A nanobody against a diatom fibronectin type-III domain protein

The target is a fibronectin type-III domain-containing protein from Bacillariophyta, the diatoms, and the sequence used here may be a single domain of it. The site spans several beta strands and a loop region near the C terminus, where acidic and hydrophobic side chains lie close together.

Target sequence: MSASIPAGPKPELIEATETTISVEFKPISSIDKYELEWKQIEHQWDTKPVGSISLSVQGEGKLVTGEAIDLLPGMTYCVRSYCINSDGLKGTPGPELIIDTEQVGCTPKSEKSCGCIIQ

The starting binder is a nanobody (VHH) of 122 residues: EVQVVESGGGLVQPGGSLRLSCAASGFTFDPDVPNVGWYRQAPGNQHERVAIITMSGSTHYPDSVKGRFTISRDNAKNTGYLQMNSLKSEDTAVYYCATLRRLGGPYLRRYWGQGTQVTVSS

A model of the two together, with the target as the first chain:
Amino acid sequence: MSASIPAGPKPELIEATETTISVEFKPISSIDKYELEWKQIEHQWDTKPVGSISLSVQGEGKLVTGEAIDLLPGMTYCVRSYCINSDGLKGTPGPELIIDTEQVGCTPKSEKSCGCIIQ
Amino acid sequence: EVQVVESGGGLVQPGGSLRLSCAASGFTFDPDVPNVGWYRQAPGNQHERVAIITMSGSTHYPDSVKGRFTISRDNAKNTGYLQMNSLKSEDTAVYYCATLRRLGGPYLRRYWGQGTQVTVSS
């Protein structure tokens, strides 16, 4: 029985800001579409709110990139992906990236424009 | 003590090159630094990310520097680098290195250097 949809790739961290987590992964052969899904660690995957976005392969040899948005600062998030086959069916979720968003108030020394403030 | 120190800035003519270094002490890159990034800020502007390199070696650049700047990391030396070629007056800024360090489990901390001035003028 060879027709199963593979598990989604584990997202790898590009960057975590106060309100976003950007990730990438190597696409799996013959899979052109993915779903990225995220939640706070304390929430369950089968309840709301769970954030999600559809992602597509952008070119041969390129990593798939995606961004979890509207996150709270200083919170722990779980991020995972699914493969979507050509019939639009979702496979099993892949391994999770578990990572914090950045705390409010960290910037380079020379400018307050990046949001650092006295707490 | 944990710190990050940039070096390599200076005055250069248009079309010139500089190589910035970002040395970490008090912690190690492998496996604890998922990304190293370079940022810049010119007077009157907000900070701009100009390069990111991940643990796996994937690199990301905005269009303004793509093809001219190259980020790299040497995990054995706990050092990141930014090779800047074909410099333009628009590249004049203070350049900051930031290392994103994993402290344990999901916890991250970003360590910034003090900044190094790059001035491109004829």

All structures and binding outcomes described here are computed, and none has been measured. Residues are numbered sequentially along each chain, without an antibody numbering scheme.

At the start, the binder's CDR1 and CDR2 meet target Leu13, Ile14, Glu15 and Glu24, while CDR3 runs along target Ile98 to Asp100 and also reaches Glu15 and Glu102. The framework takes part too: its Tyr39 and Arg49 engage target Glu15, and its His47, Tyr96 and Trp112 rest against target Pro108. Each step makes substitutions in the working design, meaning the best design so far.

Step 1. I52L+S58F+R110G alters CDR2 and CDR3. Binder Ile52 grazes target Ile14 and Glu15, and binder Ser58 hydrogen-bonds to target Glu24. Binder Arg110 forms salt bridges with target Glu15 and Glu102 and a hydrogen bond to the Ala16 backbone. The variant is predicted to bind far worse and is dropped. It has no reliable modelled pose. Removing a positive charge held between two carboxylates is a plausible cause, although the other substitutions may contribute.

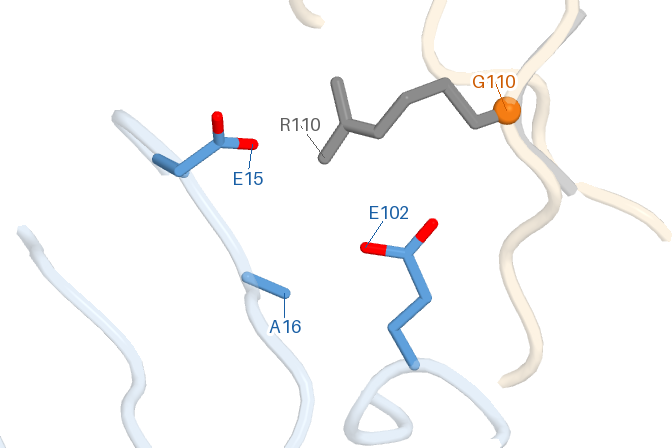
R110G, overlaid on the earlier pose near target Glu15, Ala16 and Glu102, with the old side chain in gray, the new in orange and target residues in blue. Each close-up shows one of several predicted models, with close polar atoms joined by dashes; some don't hold up in repeat predictions, and the text doesn't count them.

Step 2. Y107S replaces a CDR3 tyrosine that only brushes target Asp100. The substitution is expected to help, and it enters the working design. Serine touches Asp100 just as lightly, while binder Ile52 now packs against target Glu15. Shedding a bulky, little-used ring may let the binder settle more closely, but the local contacts do not explain the gain.

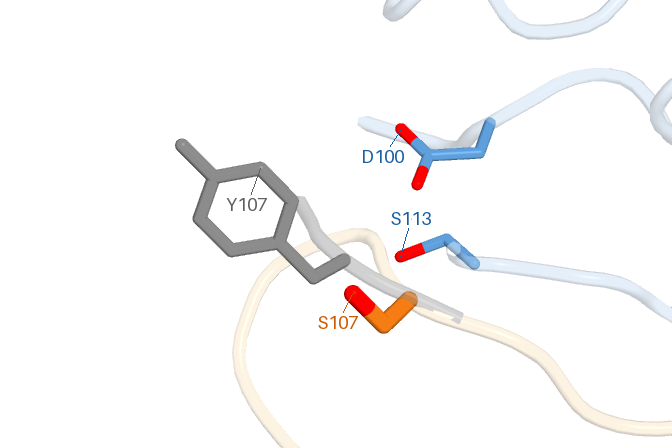
Y107S beside target Asp100 and Ser113.

Step 3. N35F+T54N+L100D changes one residue in each CDR. Binder Asn35 hydrogen-bonds to the backbone of target Ile14, binder Thr54 packs against that isoleucine and bonds to target Glu24, and binder Leu100 skims target Leu13 and Glu15. Predicted affinity is much lower, so the working design stands. The variant cannot be placed with confidence. Phenylalanine cannot make asparagine's side-chain hydrogen bond, and aspartate may be repelled by target Glu15, but these effects are not separated.

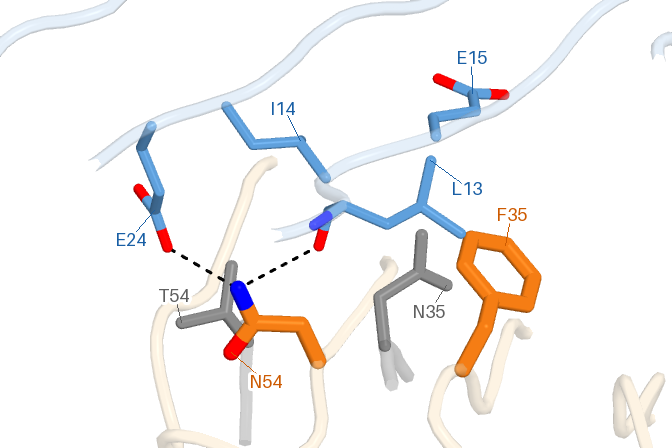
T54N and N35F with target Leu13, Ile14, Glu15 and Glu24.

Step 4. V33D+P34V+R102I involves CDR1 and CDR3. Binder Pro34 lies against target Leu13, whereas binder Val33 and Arg102 make no lasting contact. The modelled interaction gets stronger, and all three substitutions are carried forward. Binder Ile102 takes over the contact with target Leu13, and neither Asp33 nor Val34 steadily touches the target. Binder Asn35 gains a hydrogen bond to the Leu13 backbone, and binder Tyr39 and Leu100 close in on target Glu15. Pairing isoleucine with leucine is a likely source of the gain, though the CDR1 changes could matter as well.

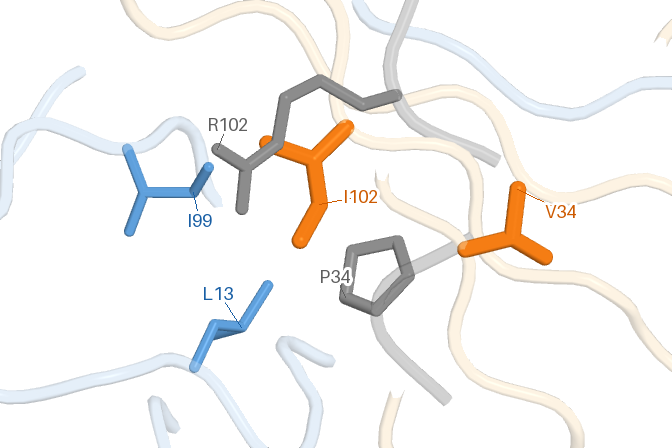
R102I and P34V with target Leu13 and Ile99.

Step 5. I52T+I102E+R109K acts on binder Ile52, now packed against target Ile14 and Glu15, on binder Ile102, which covers target Leu13, and on CDR3 Arg109, which grazes target Gly115 and Ile117. The calculation strongly disfavors the set, and it is discarded. The pose shifts, Thr52 keeps only faint contact, Glu102 of the binder leaves the target, and binder Asn35 loses its bond to the Ile14 backbone. Binder Lys109 gains a salt bridge to target Asp100 and binder Ser56 a hydrogen bond to target Glu12, but these apparently cannot make up for the lost packing.

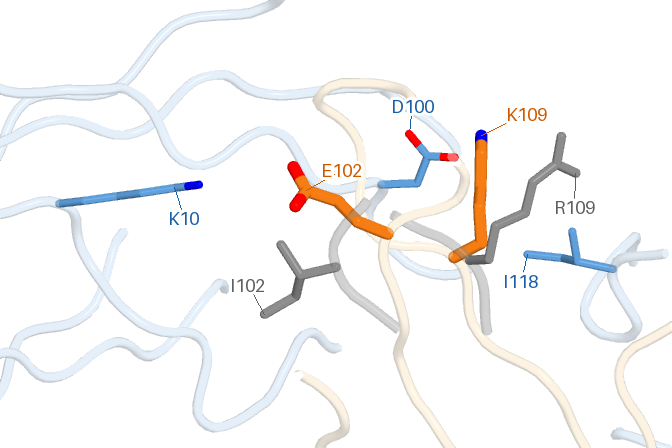
R109K and I102E with target Lys10, Asp100 and Ile118, the old binder overlaid on the new pose.

Step 6. T54E+S56Y+L100Y enlarges three binder side chains. Thr54 sits against target Ile14, Ser56 lightly touches target Glu24, and Leu100 rests on target Glu15. This combination is expected to hurt considerably and is not kept. No dependable pose emerges, so the cause is uncertain. The new glutamate would lie near target Glu24, and the two rings may crowd the interface.

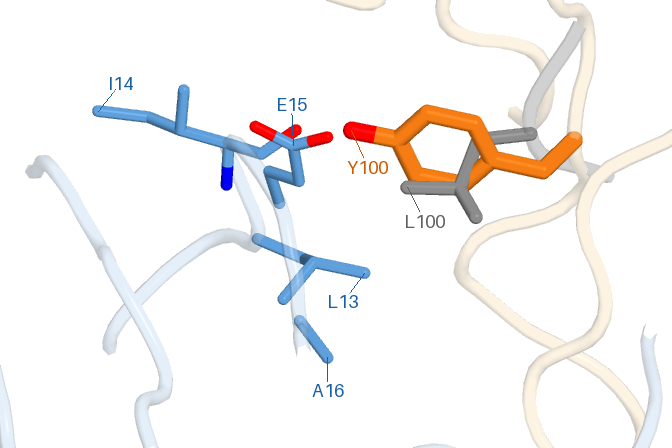
L100Y, overlaid on the earlier pose, with target Leu13 through Ala16.

Step 7. I52V+L100F+S107E changes binder Ile52 and Leu100, which both pack against target Glu15, the former also against Ile14, and binder Ser107, at the edge of target Asp100. Predicted affinity is far lower, leaving the working design unchanged. Val52 hardly reaches its partners, Phe100 keeps the Glu15 contact, and Glu107 remains marginal. Binder Arg110 also stops packing against Glu15. A shortened side chain at 52 and an acid near target Asp100 are both possible costs, as is the larger ring.

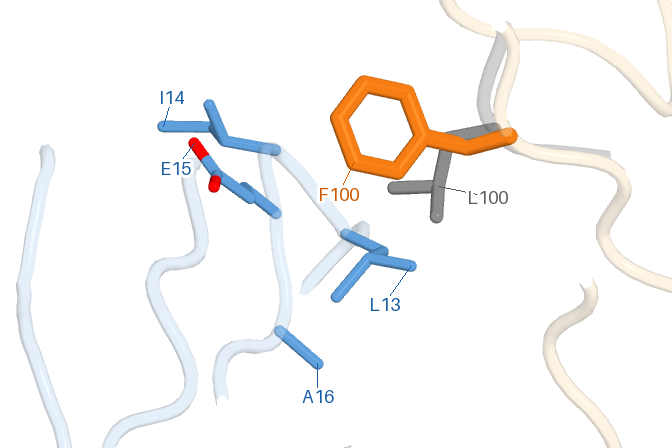
L100F with target Leu13, Ile14, Glu15 and Ala16.

Step 8. P106R replaces a CDR3 proline that nestles against target Thr76, Ile98, Ile99 and Asp100 and shares a backbone hydrogen bond with Asp100. The variant is predicted to bind worse, so proline stays. Arginine preserves the backbone bond and the contacts with Thr76 and Ile98 but gives up the remaining packing, even as binder Ile102 reaches target Ile99. The compact, rigid proline probably fits this largely nonpolar patch better than a long charged chain.

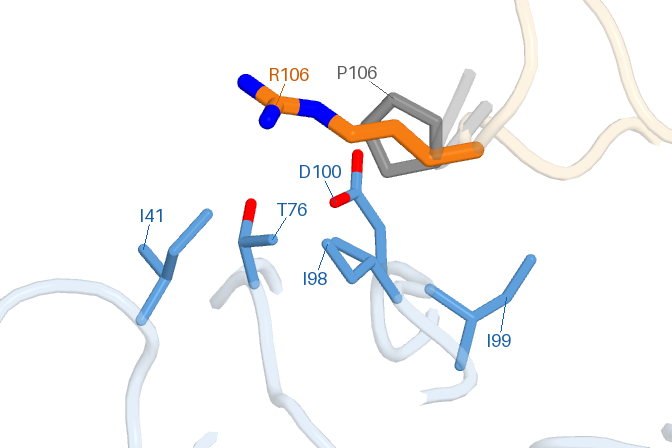
P106R among target Ile41, Thr76, Ile98, Ile99 and Asp100.

Step 9. L100K+P106A+L108I lies entirely in CDR3, where Leu100 meets target Glu15, Pro106 occupies the patch just described, and Leu108 leans on target Ile99. The modelled interaction gets much weaker, and none of the three is retained. Lys100 finds a salt bridge with target Glu102 and packs against target Leu13 and Ile99, yet Ala106 and Ile108 lose steady contact. Binder Thr54 and Arg110 lose packing too. Release of this stretch of CDR3 seems to outweigh the new charge pair.

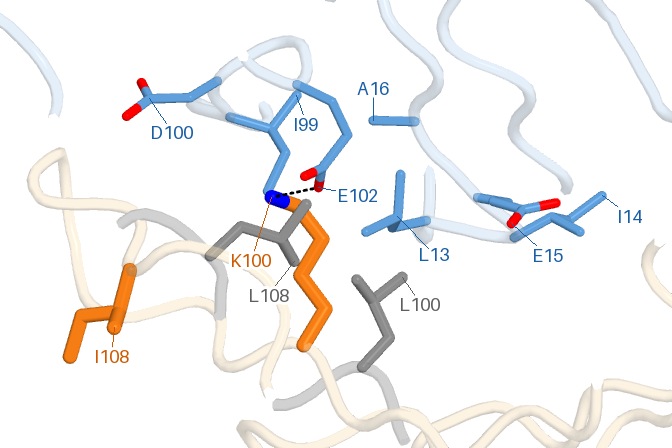
L100K and L108I with target Leu13 through Ala16, Ile99, Asp100 and Glu102.

Step 10. G105L adds a side chain to a CDR3 glycine in glancing contact with target Ile98. Predicted affinity is essentially unchanged, and the working design keeps glycine. Leucine only skims target Leu97, Ile98 and Ile99, while binder Leu108 picks up target Leu13. The added hydrophobic surface probably remains too exposed to contribute much.

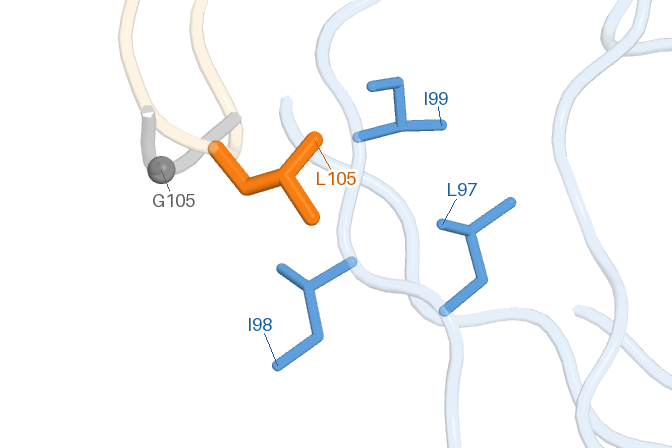
G105L alongside target Leu97, Ile98 and Ile99.

Step 11. I52Y puts an aromatic ring where the CDR2 isoleucine packs against target Ile14 and Glu15. It is heavily disfavored by the calculation and is set aside. Tyrosine keeps both contacts and adds a hydrogen bond to the Ile14 backbone. Binder Leu108 gains contact with target Leu13, but binder Asn35 loses its bond to that residue's backbone. The ring may disturb the neighboring fit, though the contacts do not account for so large a loss.

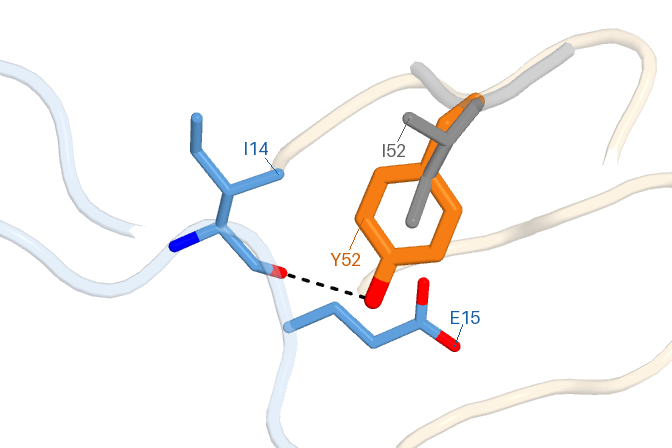
I52Y with target Ile14 and Glu15.

Step 12. T54R+I102R+R110D redistributes charge on the binder. Thr54 contacts target Ile14 and Ile102 contacts target Leu13, while Arg110 bridges target Glu15 and Glu102, bonds to the Ala16 backbone and lies against Cys106. Much worse binding is predicted, and the variant is rejected. It yields no trustworthy pose. Aspartate between two target glutamates should be repelled, which is consistent with step 1, but the two new arginines may also cost packing.

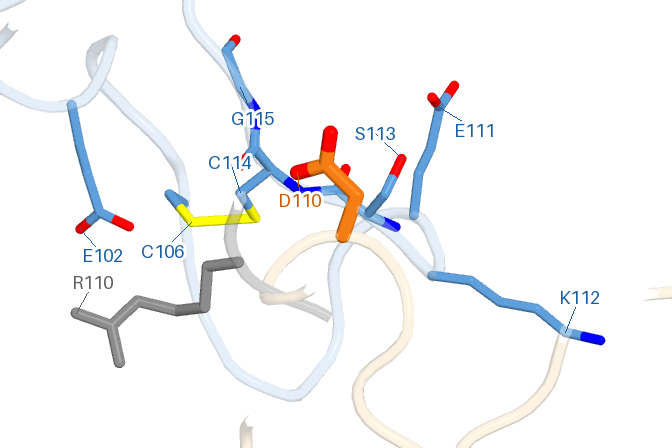
R110D, overlaid on the earlier pose, with target Glu102, Cys106 and Glu111 through Gly115.

Step 13. L100F, now alone, replaces the CDR3 leucine resting on target Glu15. The substitution is expected to hurt, so leucine remains. Phenylalanine still contacts Glu15, but binder Ile52 no longer packs there, suggesting that the ring interferes with its neighbor. The loss is smaller than in step 7, which implies that I52V, S107E or both add to the damage in that combination.

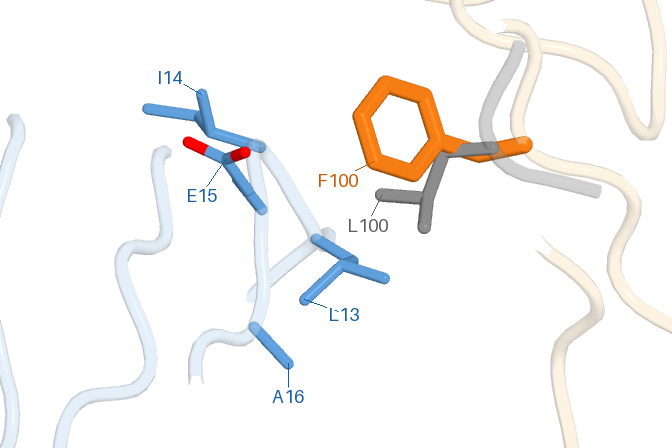
L100F beside target Leu13 through Ala16.

Step 14. L108W+R110V+Y111N changes the end of CDR3. Binder Leu108 touches target Ile99, Arg110 holds its salt bridges to target Glu15 and Glu102, and Tyr111 has no stable partner. The modelled interaction weakens sharply, and the working design stays as it is. In a shifted pose, Trp108 packs against target Ala16 and Ile99, while Val110 and Asn111 make only fleeting contacts. The lost salt bridges are a likely cause, since valine cannot replace them, though the larger tryptophan could also displace the binder.

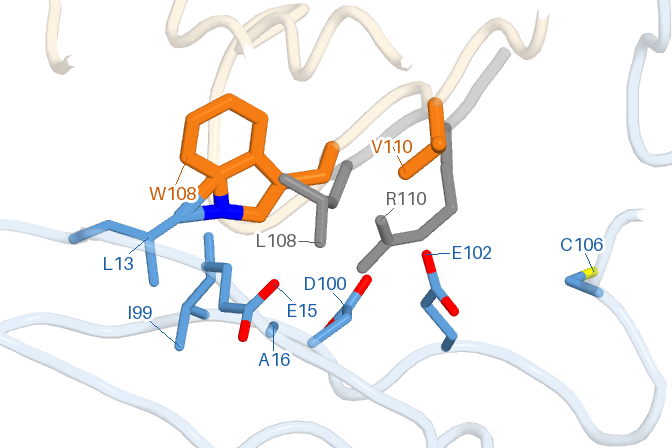
L108W and R110V with target Leu13, Glu15, Ala16, Ile99, Asp100, Glu102 and Cys106.

Step 15. I52D exchanges the CDR2 isoleucine on target Ile14 and Glu15 for a short acid. Predicted affinity is much lower, and isoleucine is retained. Aspartate merely grazes Ile14, and binder Tyr39, Leu100 and Arg110 all lose their packing against Glu15, although binder Leu108 gains target Leu13. Charge repulsion and lost hydrophobic bulk probably loosen the whole cluster around Glu15.

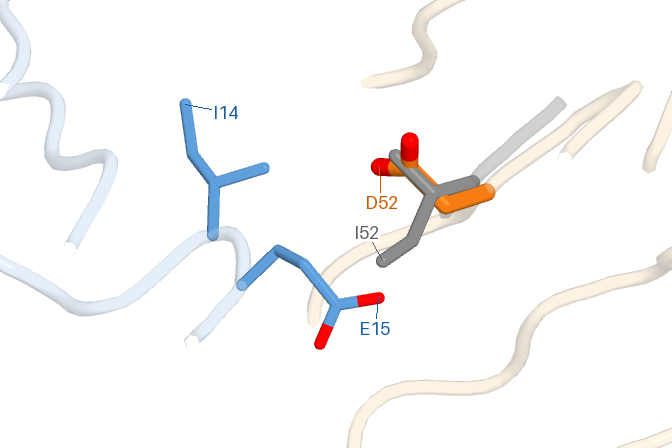
I52D next to target Ile14 and Glu15.

The best design overall is the one from step 4, which carries V33D+P34V+R102I+Y107S. It is predicted to bind far better than the start, and its interface is modelled with confidence.

Final sequence: EVQVVESGGGLVQPGGSLRLSCAASGFTFDPDDVNVGWYRQAPGNQHERVAIITMSGSTHYPDSVKGRFTISRDNAKNTGYLQMNSLKSEDTAVYYCATLRILGGPSLRRYWGQGTQVTVSS

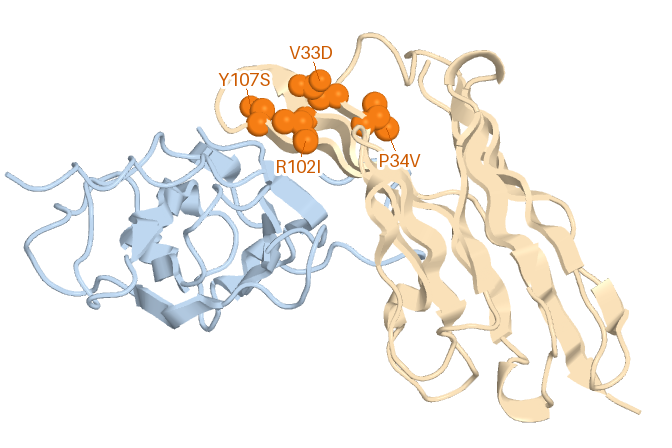
The final complex, with the target in pale blue, the binder in pale orange and the side chains that differ from the start as orange spheres.

The predictions favor a binder that surrounds target Glu15 with positive charge from Arg49 and Arg110, a hydrogen bond from Tyr39, and aliphatic packing from Ile52 and Leu100. Every variant lacking Arg110 fares far worse in the calculation, although each has other substitutions too. Along target Leu13 and Ile14, the favored design offers backbone hydrogen bonds from Asn35, a small side chain at 54 and a hydrophobic one at 102. In CDR3, it sets Pro106 and Leu108 against the target strand around Ile99, with serine preferred to tyrosine between them. Binder Ser58 and His60 at target Glu24, and the framework contacts at target Pro108, complete the interface but are not tested individually.

The predictions argue against an acid or a tyrosine at binder position 52, an aromatic ring at 100, and replacing Pro106 or Arg110. They favor preserving close packing over gaining a new salt bridge or hydrogen bond that disturbs the existing contacts.